The binder, a nanobody, covered a surface formed by an N-terminal strand and a neighbouring helix of its target, an N-acetyltransferase domain-containing protein from Bacillales. Hydrophobic side chains lay there beside acidic ones and exposed backbone. Structures and effects on binding were all computed predictions, and none was measured.

Target sequence: MEYHFVTKLSESQIEQLEKMFQVEWWTKGREFGDIKMMIENSDTIIGCCDPSNNELIGFTRVLTDYVYKAFIFDVIVKEPYRGKNLGRVLIDFVLETPSLQKVKHFELYCLPEMVSFYKKWDFSEELGELTFMRKVRK

Starting nanobody: QVQLVEYGGGSVQAGGYLRLSCVASGSTSGIVYMGWYRQAPGKERELVASILQDGSTDYADSVKGRFTISRDNAKNTVYLQMNSLKPEDTAVYYCAAFSVSRDSRTYWGQGTQVTVSS

Predicted starting complex, target first:
Amino acid sequence: MEYHFVTKLSESQIEQLEKMFQVEWWTKGREFGDIKMMIENSDTIIGCCDPSNNELIGFTRVLTDYVYKAFIFDVIVKEPYRGKNLGRVLIDFVLETPSLQKVKHFELYCLPEMVSFYKKWDFSEELGELTFMRKVRK
Amino acid sequence: QVQLVEYGGGSVQAGGYLRLSCVASGSTSGIVYMGWYRQAPGKERELVASILQDGSTDYADSVKGRFTISRDNAKNTVYLQMNSLKPEDTAVYYCAAFSVSRDSRTYWGQGTQVTVSS
């Protein structure tokens, strides 16, 4: 089945995205206004829609400088469409996006059980001599 | 399989214009976006313009305002209107199509030469 892709979301699709976020533990609680700001400040967004009704069924977003780094965030597939390669299609789309072809490193966070999935594109947990550090604002 | 054939390359003087077209054939229903890349001698291939299924476009900064990409879905054809051509636009221009099917992949045309003389 063909998918329909968008790089801008309608107001209705942002509402649909808000509902999708409530299902996932790392995005649960995101509110509509903050989601709009998030989209506006993401360098690339990719929405995947059901071609029969334009319903949003998959999403991801990228923050990038277009040269050295691209960070892939919020890879989400609506539950009825999971296990059908849609997650793969979203990652393929990101990596094949024309404006990202100069990017040296693609980076993401994933659950431990998803590591083998991302290794299909040669993502690796190995950072060489680097360590990841996070500051949590109180 | 998707086959891409470019048309419309050639030589023009600076300030001139050309219109490229790229015709897709084969299993075209899975094409998500099409675009144009160019490669000058000794340089890396670079994006020129792309167009998504929904008509959304993206352009390299170096061509914004001068080049326009468009698509005719009925003919499986993408066009690149190149206005105000400069010598630095001289390159081989390649059509590309990203197709989602059983195997997601990008297909490439053979390329067409564009030469802009001063």
């Amino acid at each position: 089945m063909e998918y329909h892709f968008v790089t801008k979301l309608s107001e209705s699709q942002i509402e649909q995205l808000e509902k999708m976020f409530q299902v996932e533990w790392w995005t649960k609680g995101r509110e509509f206004g903050d989601i709009k700001m998030m989209i506006e400040n993401s360098d690339t967004i990719i929405g995947c829609c059901d071609p029969s009704n334009n319903e949003l069924i998959g999403f991801t977003r990228v923050l990038t400088d277009y040269v050295y780094k691209a960070f892939i965030f919020d890879v989400i597939v609506k539950e009825p469409y999971r296990g059908k390669n849609l997650g793969r299609v979203l990652i393929d789309f990101v990596l094949e996006t024309p404006s990202l072809q100069k990017v040296k490193h693609f980076e993401l966070y994933c659950l431990p059980e998803m590591v083998s999935f991302y290794k299909k594109w040669d993502f690796s947990e190995e950072l060489g001599e680097l360590t990841f550090m996070r500051k949590v604002r109180k | 399989q998707v086959q891409l054939v470019e048309y419309g390359g050639g030589s023009v003087q600076a300030g001139g214009y050309l219109r490229l077209s790229c015709v897709a054939s084969g299993s075209t229903s899975g094409i998500v976006y099409m675009g144009w890349y160019r490669q000058a001698p000794g340089k890396e291939r670079e994006l020129v313009a792309s167009i998504l299924q929904d008509g959304s476009t993206d352009y390299a900064d170096s061509v914004k305002g001068r080049f326009t990409i468009s698509r005719d879905n009925a003919k499986n054809t993408v066009y690149l209107q190149m206005n105000s051509l400069k010598p630095e636009d001289t390159a081989v221009y390649y059509c590309a199509a990203f197709s989602v099917s059983r195997d997601s992949r990008t297909y490439w045309g053979q390329g067409t030469q564009v030469t802009v003389s001063s």

Numbering ran sequentially along each chain, not by an antibody scheme. All substitutions were in the binder, and each mutant was built on and compared with the running best, initially the starting nanobody.

The first mutant carried p.Phe98Arg in CDR3, where phenylalanine had packed against target Asp92, Phe93 and Glu96. The predicted effect was strongly positive, and the mutant became the running best. The pose shifted, and arginine gave up Phe93 but formed salt bridges with both acids. Charge pairing probably explained the gain in this background.

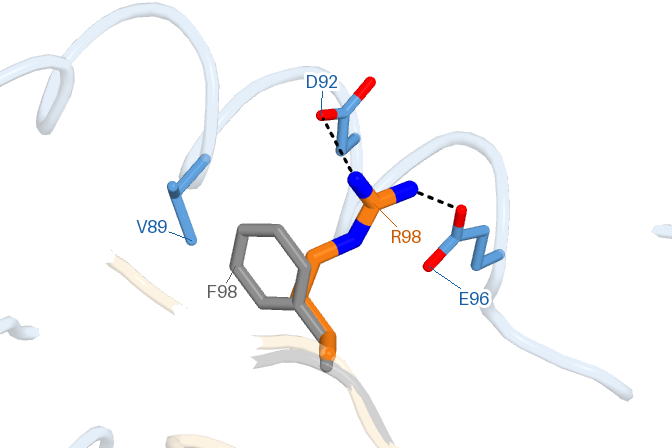
Binder p.Phe98Arg beside target Asp92 and Glu96, with the old binder laid onto the new pose (old side chain gray, new orange, target residues blue). Only one of the repeated predictions is pictured each time, with dashes for its possible hydrogen bonds; the text goes by what most predictions agree on, which may be fewer bonds.

In CDR2, p.Leu52Tyr replaced a leucine lying against target Phe5, Val6 and Phe93. It was predicted to impair binding severely. No reliable pose emerged, perhaps because the larger ring fitted poorly among the surrounding residues of this design.

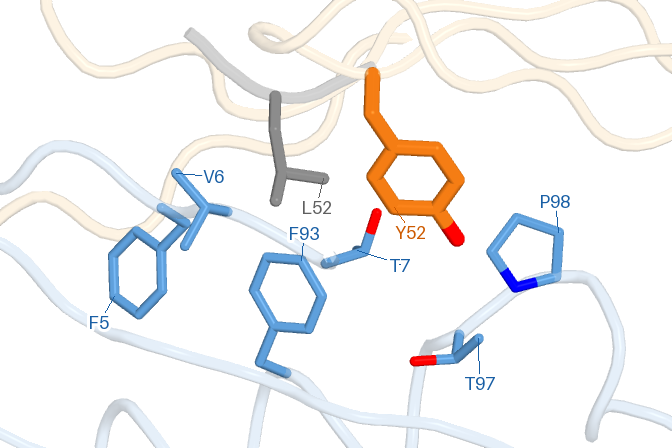
Binder p.Leu52Tyr with target Phe5, Val6, Thr7 and Phe93.

Next, p.Asp54Gly in CDR2 accompanied p.Arg102His in CDR3. The aspartate had contacted target Val6 and hydrogen-bonded to the Thr7 backbone, while the arginine had no consistent partner. The predicted effect was strongly negative, and the binder could not be placed confidently. Losing the aspartate's hydrogen bond was a plausible cause, although neither change was tested alone.

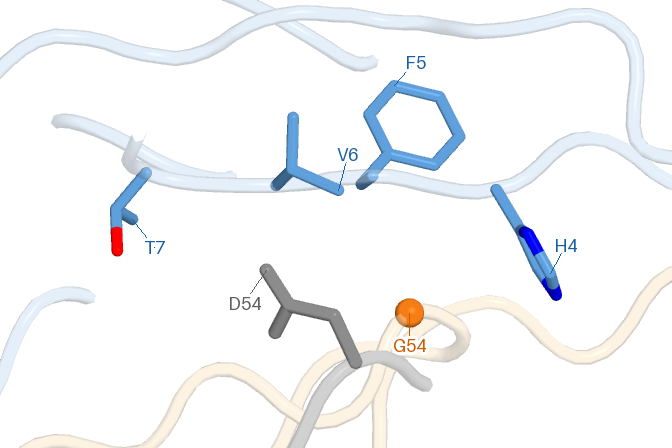
Binder p.Asp54Gly with target Val6 and Thr7.

Another mutant combined p.Tyr33Val in CDR1 with p.Ser50Tyr in CDR2. Tyrosine had met target Phe93 and hydrogen-bonded to Glu96, and serine had rested on Pro98. Together they were predicted to impair binding greatly, leaving the pose uncertain. Valine may have been too short, or the new tyrosine too bulky.

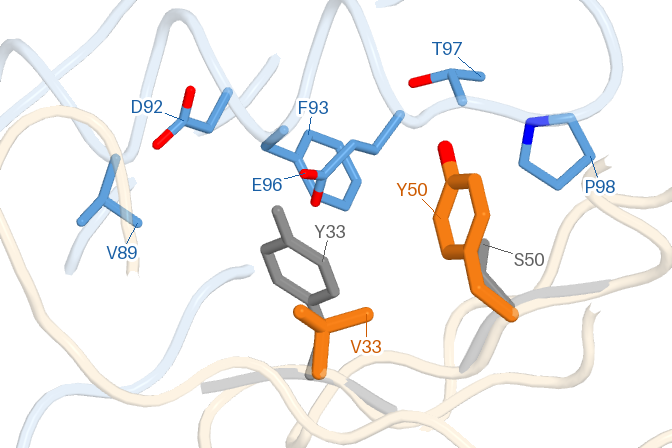
Binder p.Tyr33Val and p.Ser50Tyr, laid onto the earlier pose, with target Phe93, Glu96 and Pro98.

The CDR2 pair p.Ser56Asn and p.Tyr59Phe altered a serine hydrogen-bonded to target Thr7 and a tyrosine that only grazed Pro98 and Ser99. A large negative effect was predicted. Asparagine still touched Thr7 but lacked the hydrogen bond, and binder Tyr33 lost its bond to target Glu96. These losses may have outweighed a new bond from binder Asp54 to target Thr7.

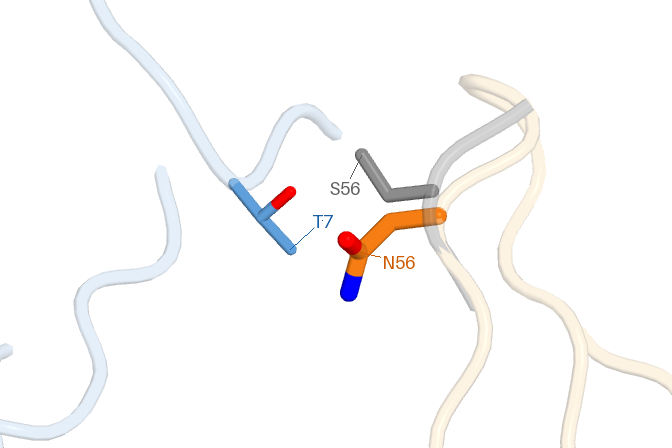
Binder p.Ser56Asn with target Thr7.

With p.Ser104Thr, a methyl group was added to a CDR3 serine that brushed target Val89 and Asp92. The predicted effect was negative. Threonine packed against Val89, but binder Tyr33 lost its bond to target Glu96, and binder Leu52 left target Phe5 and Val6. The branched side chain may have gained local contact at the expense of the wider fit.

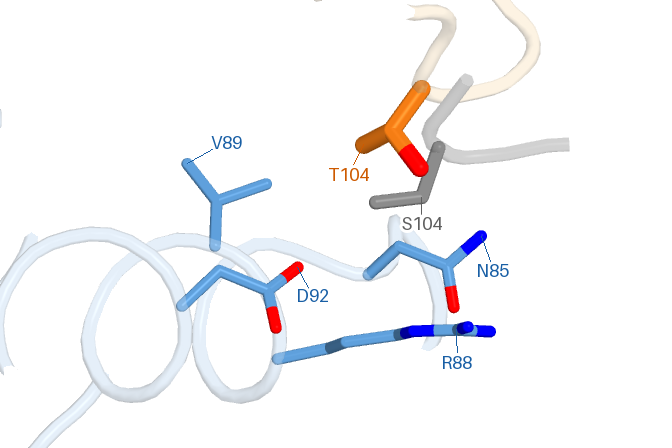
Binder p.Ser104Thr with target Val89 and Asp92.

The substitutions p.Ser29Asp and p.Asp54Leu changed a CDR1 serine at the edge of target Glu2 and the aspartate bonded to the target's Thr7 backbone. They were predicted to impair binding sharply, and no dependable pose resulted. Leucine's side chain could not supply that bond, and the new aspartate may have repelled Glu2.

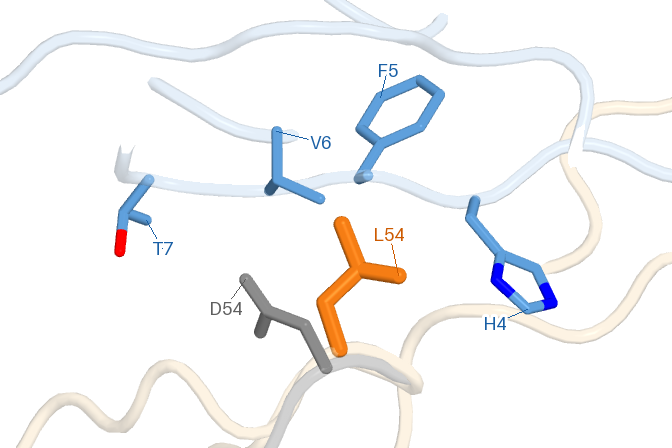
Binder p.Asp54Leu, laid onto the earlier pose, with target Val6 and Thr7.

In the next mutant, p.Tyr33Trp and p.Ser50Thr enlarged the residue contacting target Phe93 and Glu96 and the one against Pro98. The pair was predicted to improve binding and was carried forward. Tryptophan kept Phe93 without the Glu96 hydrogen bond, threonine kept Pro98, and binder Val32 and Arg98 also reached target Phe93. Fuller burial of that ring probably helped, though credit could not be divided between the substitutions.

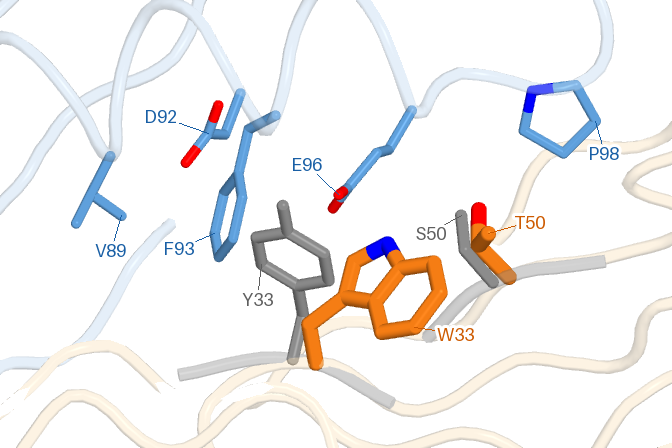
Binder p.Tyr33Trp and p.Ser50Thr with target Phe93, Glu96 and Pro98.

On this background, p.Leu52Tyr replaced a leucine whose steady partner was now target Phe93. Its predicted effect was negative. Tyrosine reached both Thr7 and Phe93, but the pose moved and binder framework residue Leu47 lost target Glu96 and Gln101. Accommodating the ring apparently cost contacts elsewhere.

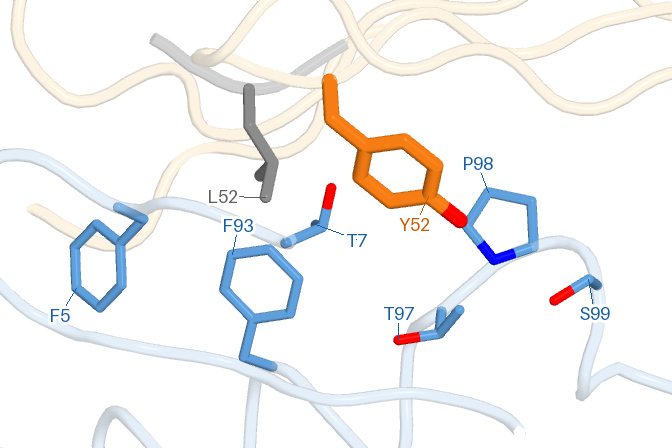
Binder p.Leu52Tyr with target Thr7 and Phe93.

Combining p.Tyr59Asn with p.Ser104Asn changed residues lying loosely against target Pro98 and Ser99, and against Val89, respectively. The predicted effect was neutral, and the running best was retained. Binder Asn104 hydrogen-bonded to target Asp92, and binder Asp61 formed a salt bridge with target Lys102. Such peripheral polar pairs may have gained little over contact with water.

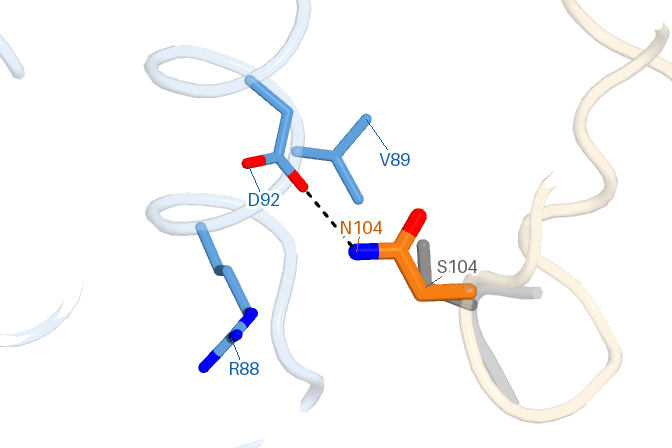
Binder p.Ser104Asn with target Val89 and Asp92.

The CDR2 substitution p.Gln53Leu removed a glutamine that hydrogen-bonded to the target's Tyr3 backbone and lay against His4. It was predicted to impair binding greatly. Leucine scarcely reached either residue, and binder Asp54 also lost its bond to the target's Thr7 backbone. The glutamine's amide had probably anchored this loop to the strand.

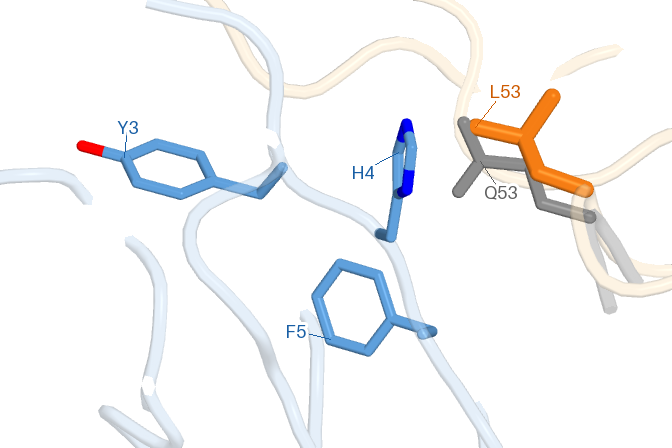
Binder p.Gln53Leu with target Tyr3 and His4.

Next, p.Leu52Tyr was paired with p.Thr106Lys, replacing the leucine on target Phe93 and a CDR3 threonine without a steady contact. The predicted effect was positive, and both entered the running best. Tyrosine again touched Thr7 and Phe93, and lysine formed a salt bridge with target Glu96. Binder Trp33 gained target Val89, Asp92 and Glu96. Because tyrosine alone had been unfavorable on the same background, lysine evidently made the difference, probably through its charge.

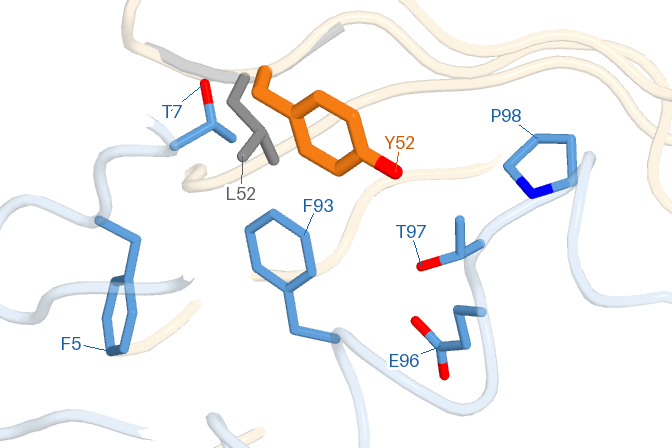
Binder p.Leu52Tyr with target Thr7, Phe93 and Glu96.

A further mutant joined p.Asp58Phe in CDR2 to p.Val100Tyr in CDR3. Aspartate had contacted target Pro98 and hydrogen-bonded to the backbone and side chain of Ser99, while valine had sat against Val89. The predicted effect was strongly negative, with no credible pose. Lost hydrogen bonds or crowding by either ring could have been responsible.

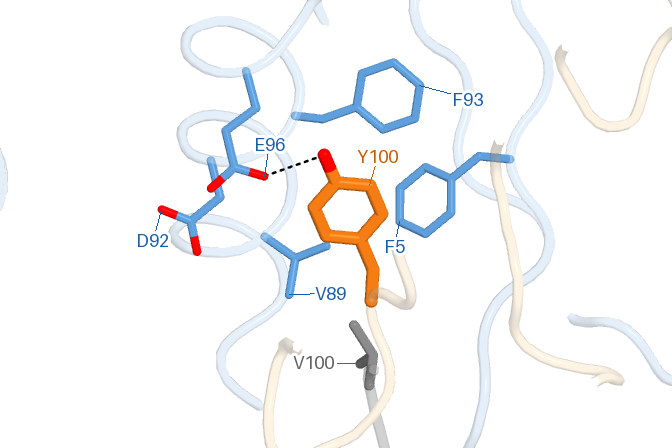
Binder p.Val100Tyr with target Phe5, Val89 and Phe93.

With p.Trp33Tyr and p.Asp58Asn, the changes fell on the tryptophan spanning target Val89, Asp92, Phe93 and Glu96, and on the aspartate bonded to Ser99. They were predicted to impair binding severely, and the pose was again unresolved. Tyrosine had been tolerated at position 33 earlier, which cast suspicion on losing the carboxylate without isolating it.

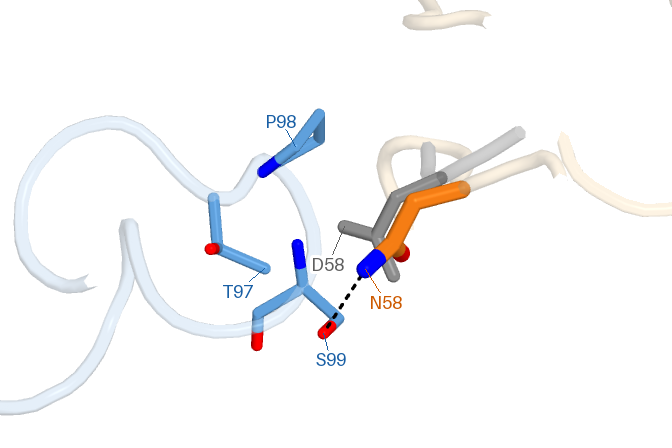
Binder p.Asp58Asn with target Pro98 and Ser99.

The reversion p.Arg98Phe removed the arginine's salt bridges to target Asp92 and Glu96. It was predicted to improve binding and became the running best. In a shifted pose, phenylalanine lay against Asp92, Phe93 and Glu96, binder Val32 regained target Phe93, and binder Trp33 reached target Pro98 and the Glu96 backbone. With binder Lys106 now pairing with target Glu96, hydrophobic packing may have been worth more here than another positive charge.

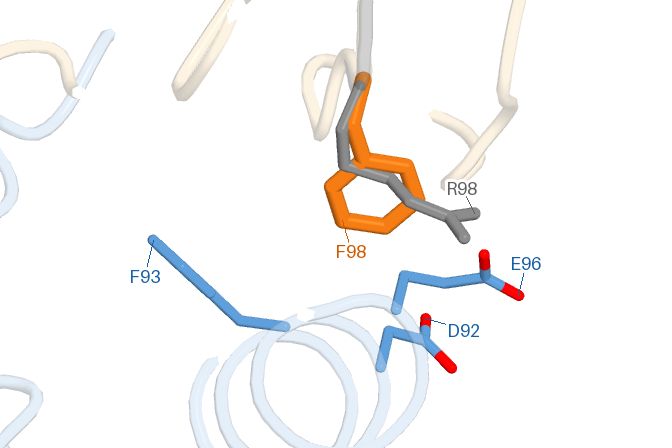
Binder p.Arg98Phe with target Asp92, Phe93 and Glu96, the old binder laid onto the new pose.

Then p.Ser56Asp and p.Phe98Arg replaced the serine bonded to target Thr7 and the phenylalanine on Asp92, Phe93 and Glu96. A negative effect was predicted. Aspartate kept the Thr7 bond and arginine restored its salt bridges, but the contacts just gained by binder Val32 and Trp33 disappeared. Arginine's return could have accounted for the decline, leaving the aspartate's contribution uncertain.

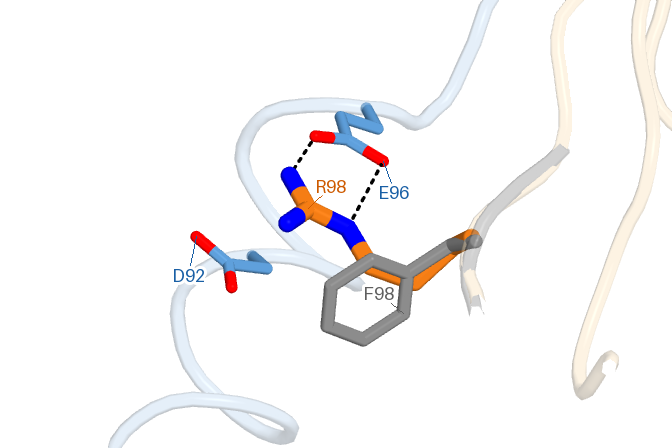
Binder p.Phe98Arg with target Asp92 and Glu96, the old binder laid onto the new pose.

The best design overall carried p.Tyr33Trp, p.Ser50Thr, p.Leu52Tyr and p.Thr106Lys, with the original Phe98 restored. Its interface was modelled confidently, and it was predicted to bind far better than the starting nanobody.

Final nanobody: QVQLVEYGGGSVQAGGYLRLSCVASGSTSGIVWMGWYRQAPGKERELVATIYQDGSTDYADSVKGRFTISRDNAKNTVYLQMNSLKPEDTAVYYCAAFSVSRDSRKYWGQGTQVTVSS

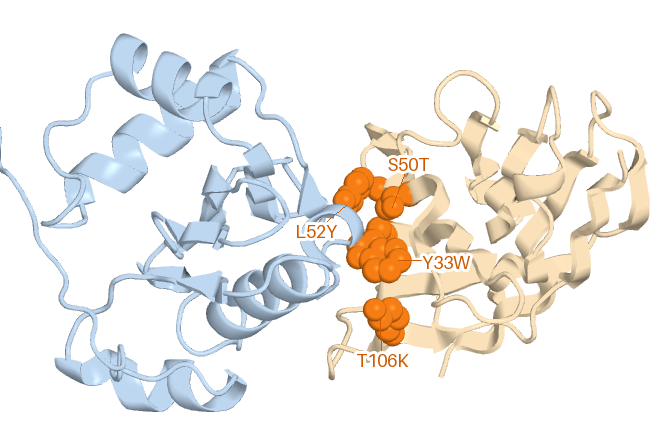
The final complex, with the target pale blue, the binder pale orange and side chains differing from the start as orange spheres.

Overall, the predictions favored hydrophobic cover for target Phe93, supplied by binder Val32, Trp33, Tyr52 and Phe98, with compact Thr50 on target Pro98 and Val100 on target Val89. They also favored a positive charge near target Glu96: arginine at binder position 98 served early, but phenylalanine was preferred there once Lys106 was present. Tyrosine at binder position 52 was accepted only alongside that lysine. Along the target's N-terminal strand and Thr7, the models favored hydrogen-bonding side chains at binder Gln53, Asp54 and Ser56, and every mutant lacking binder Asp58 fared poorly. They argued against nonpolar replacements at these polar sites, branching at binder position 104, and bulky rings at positions 50 and 100, although most of those changes were examined only in pairs.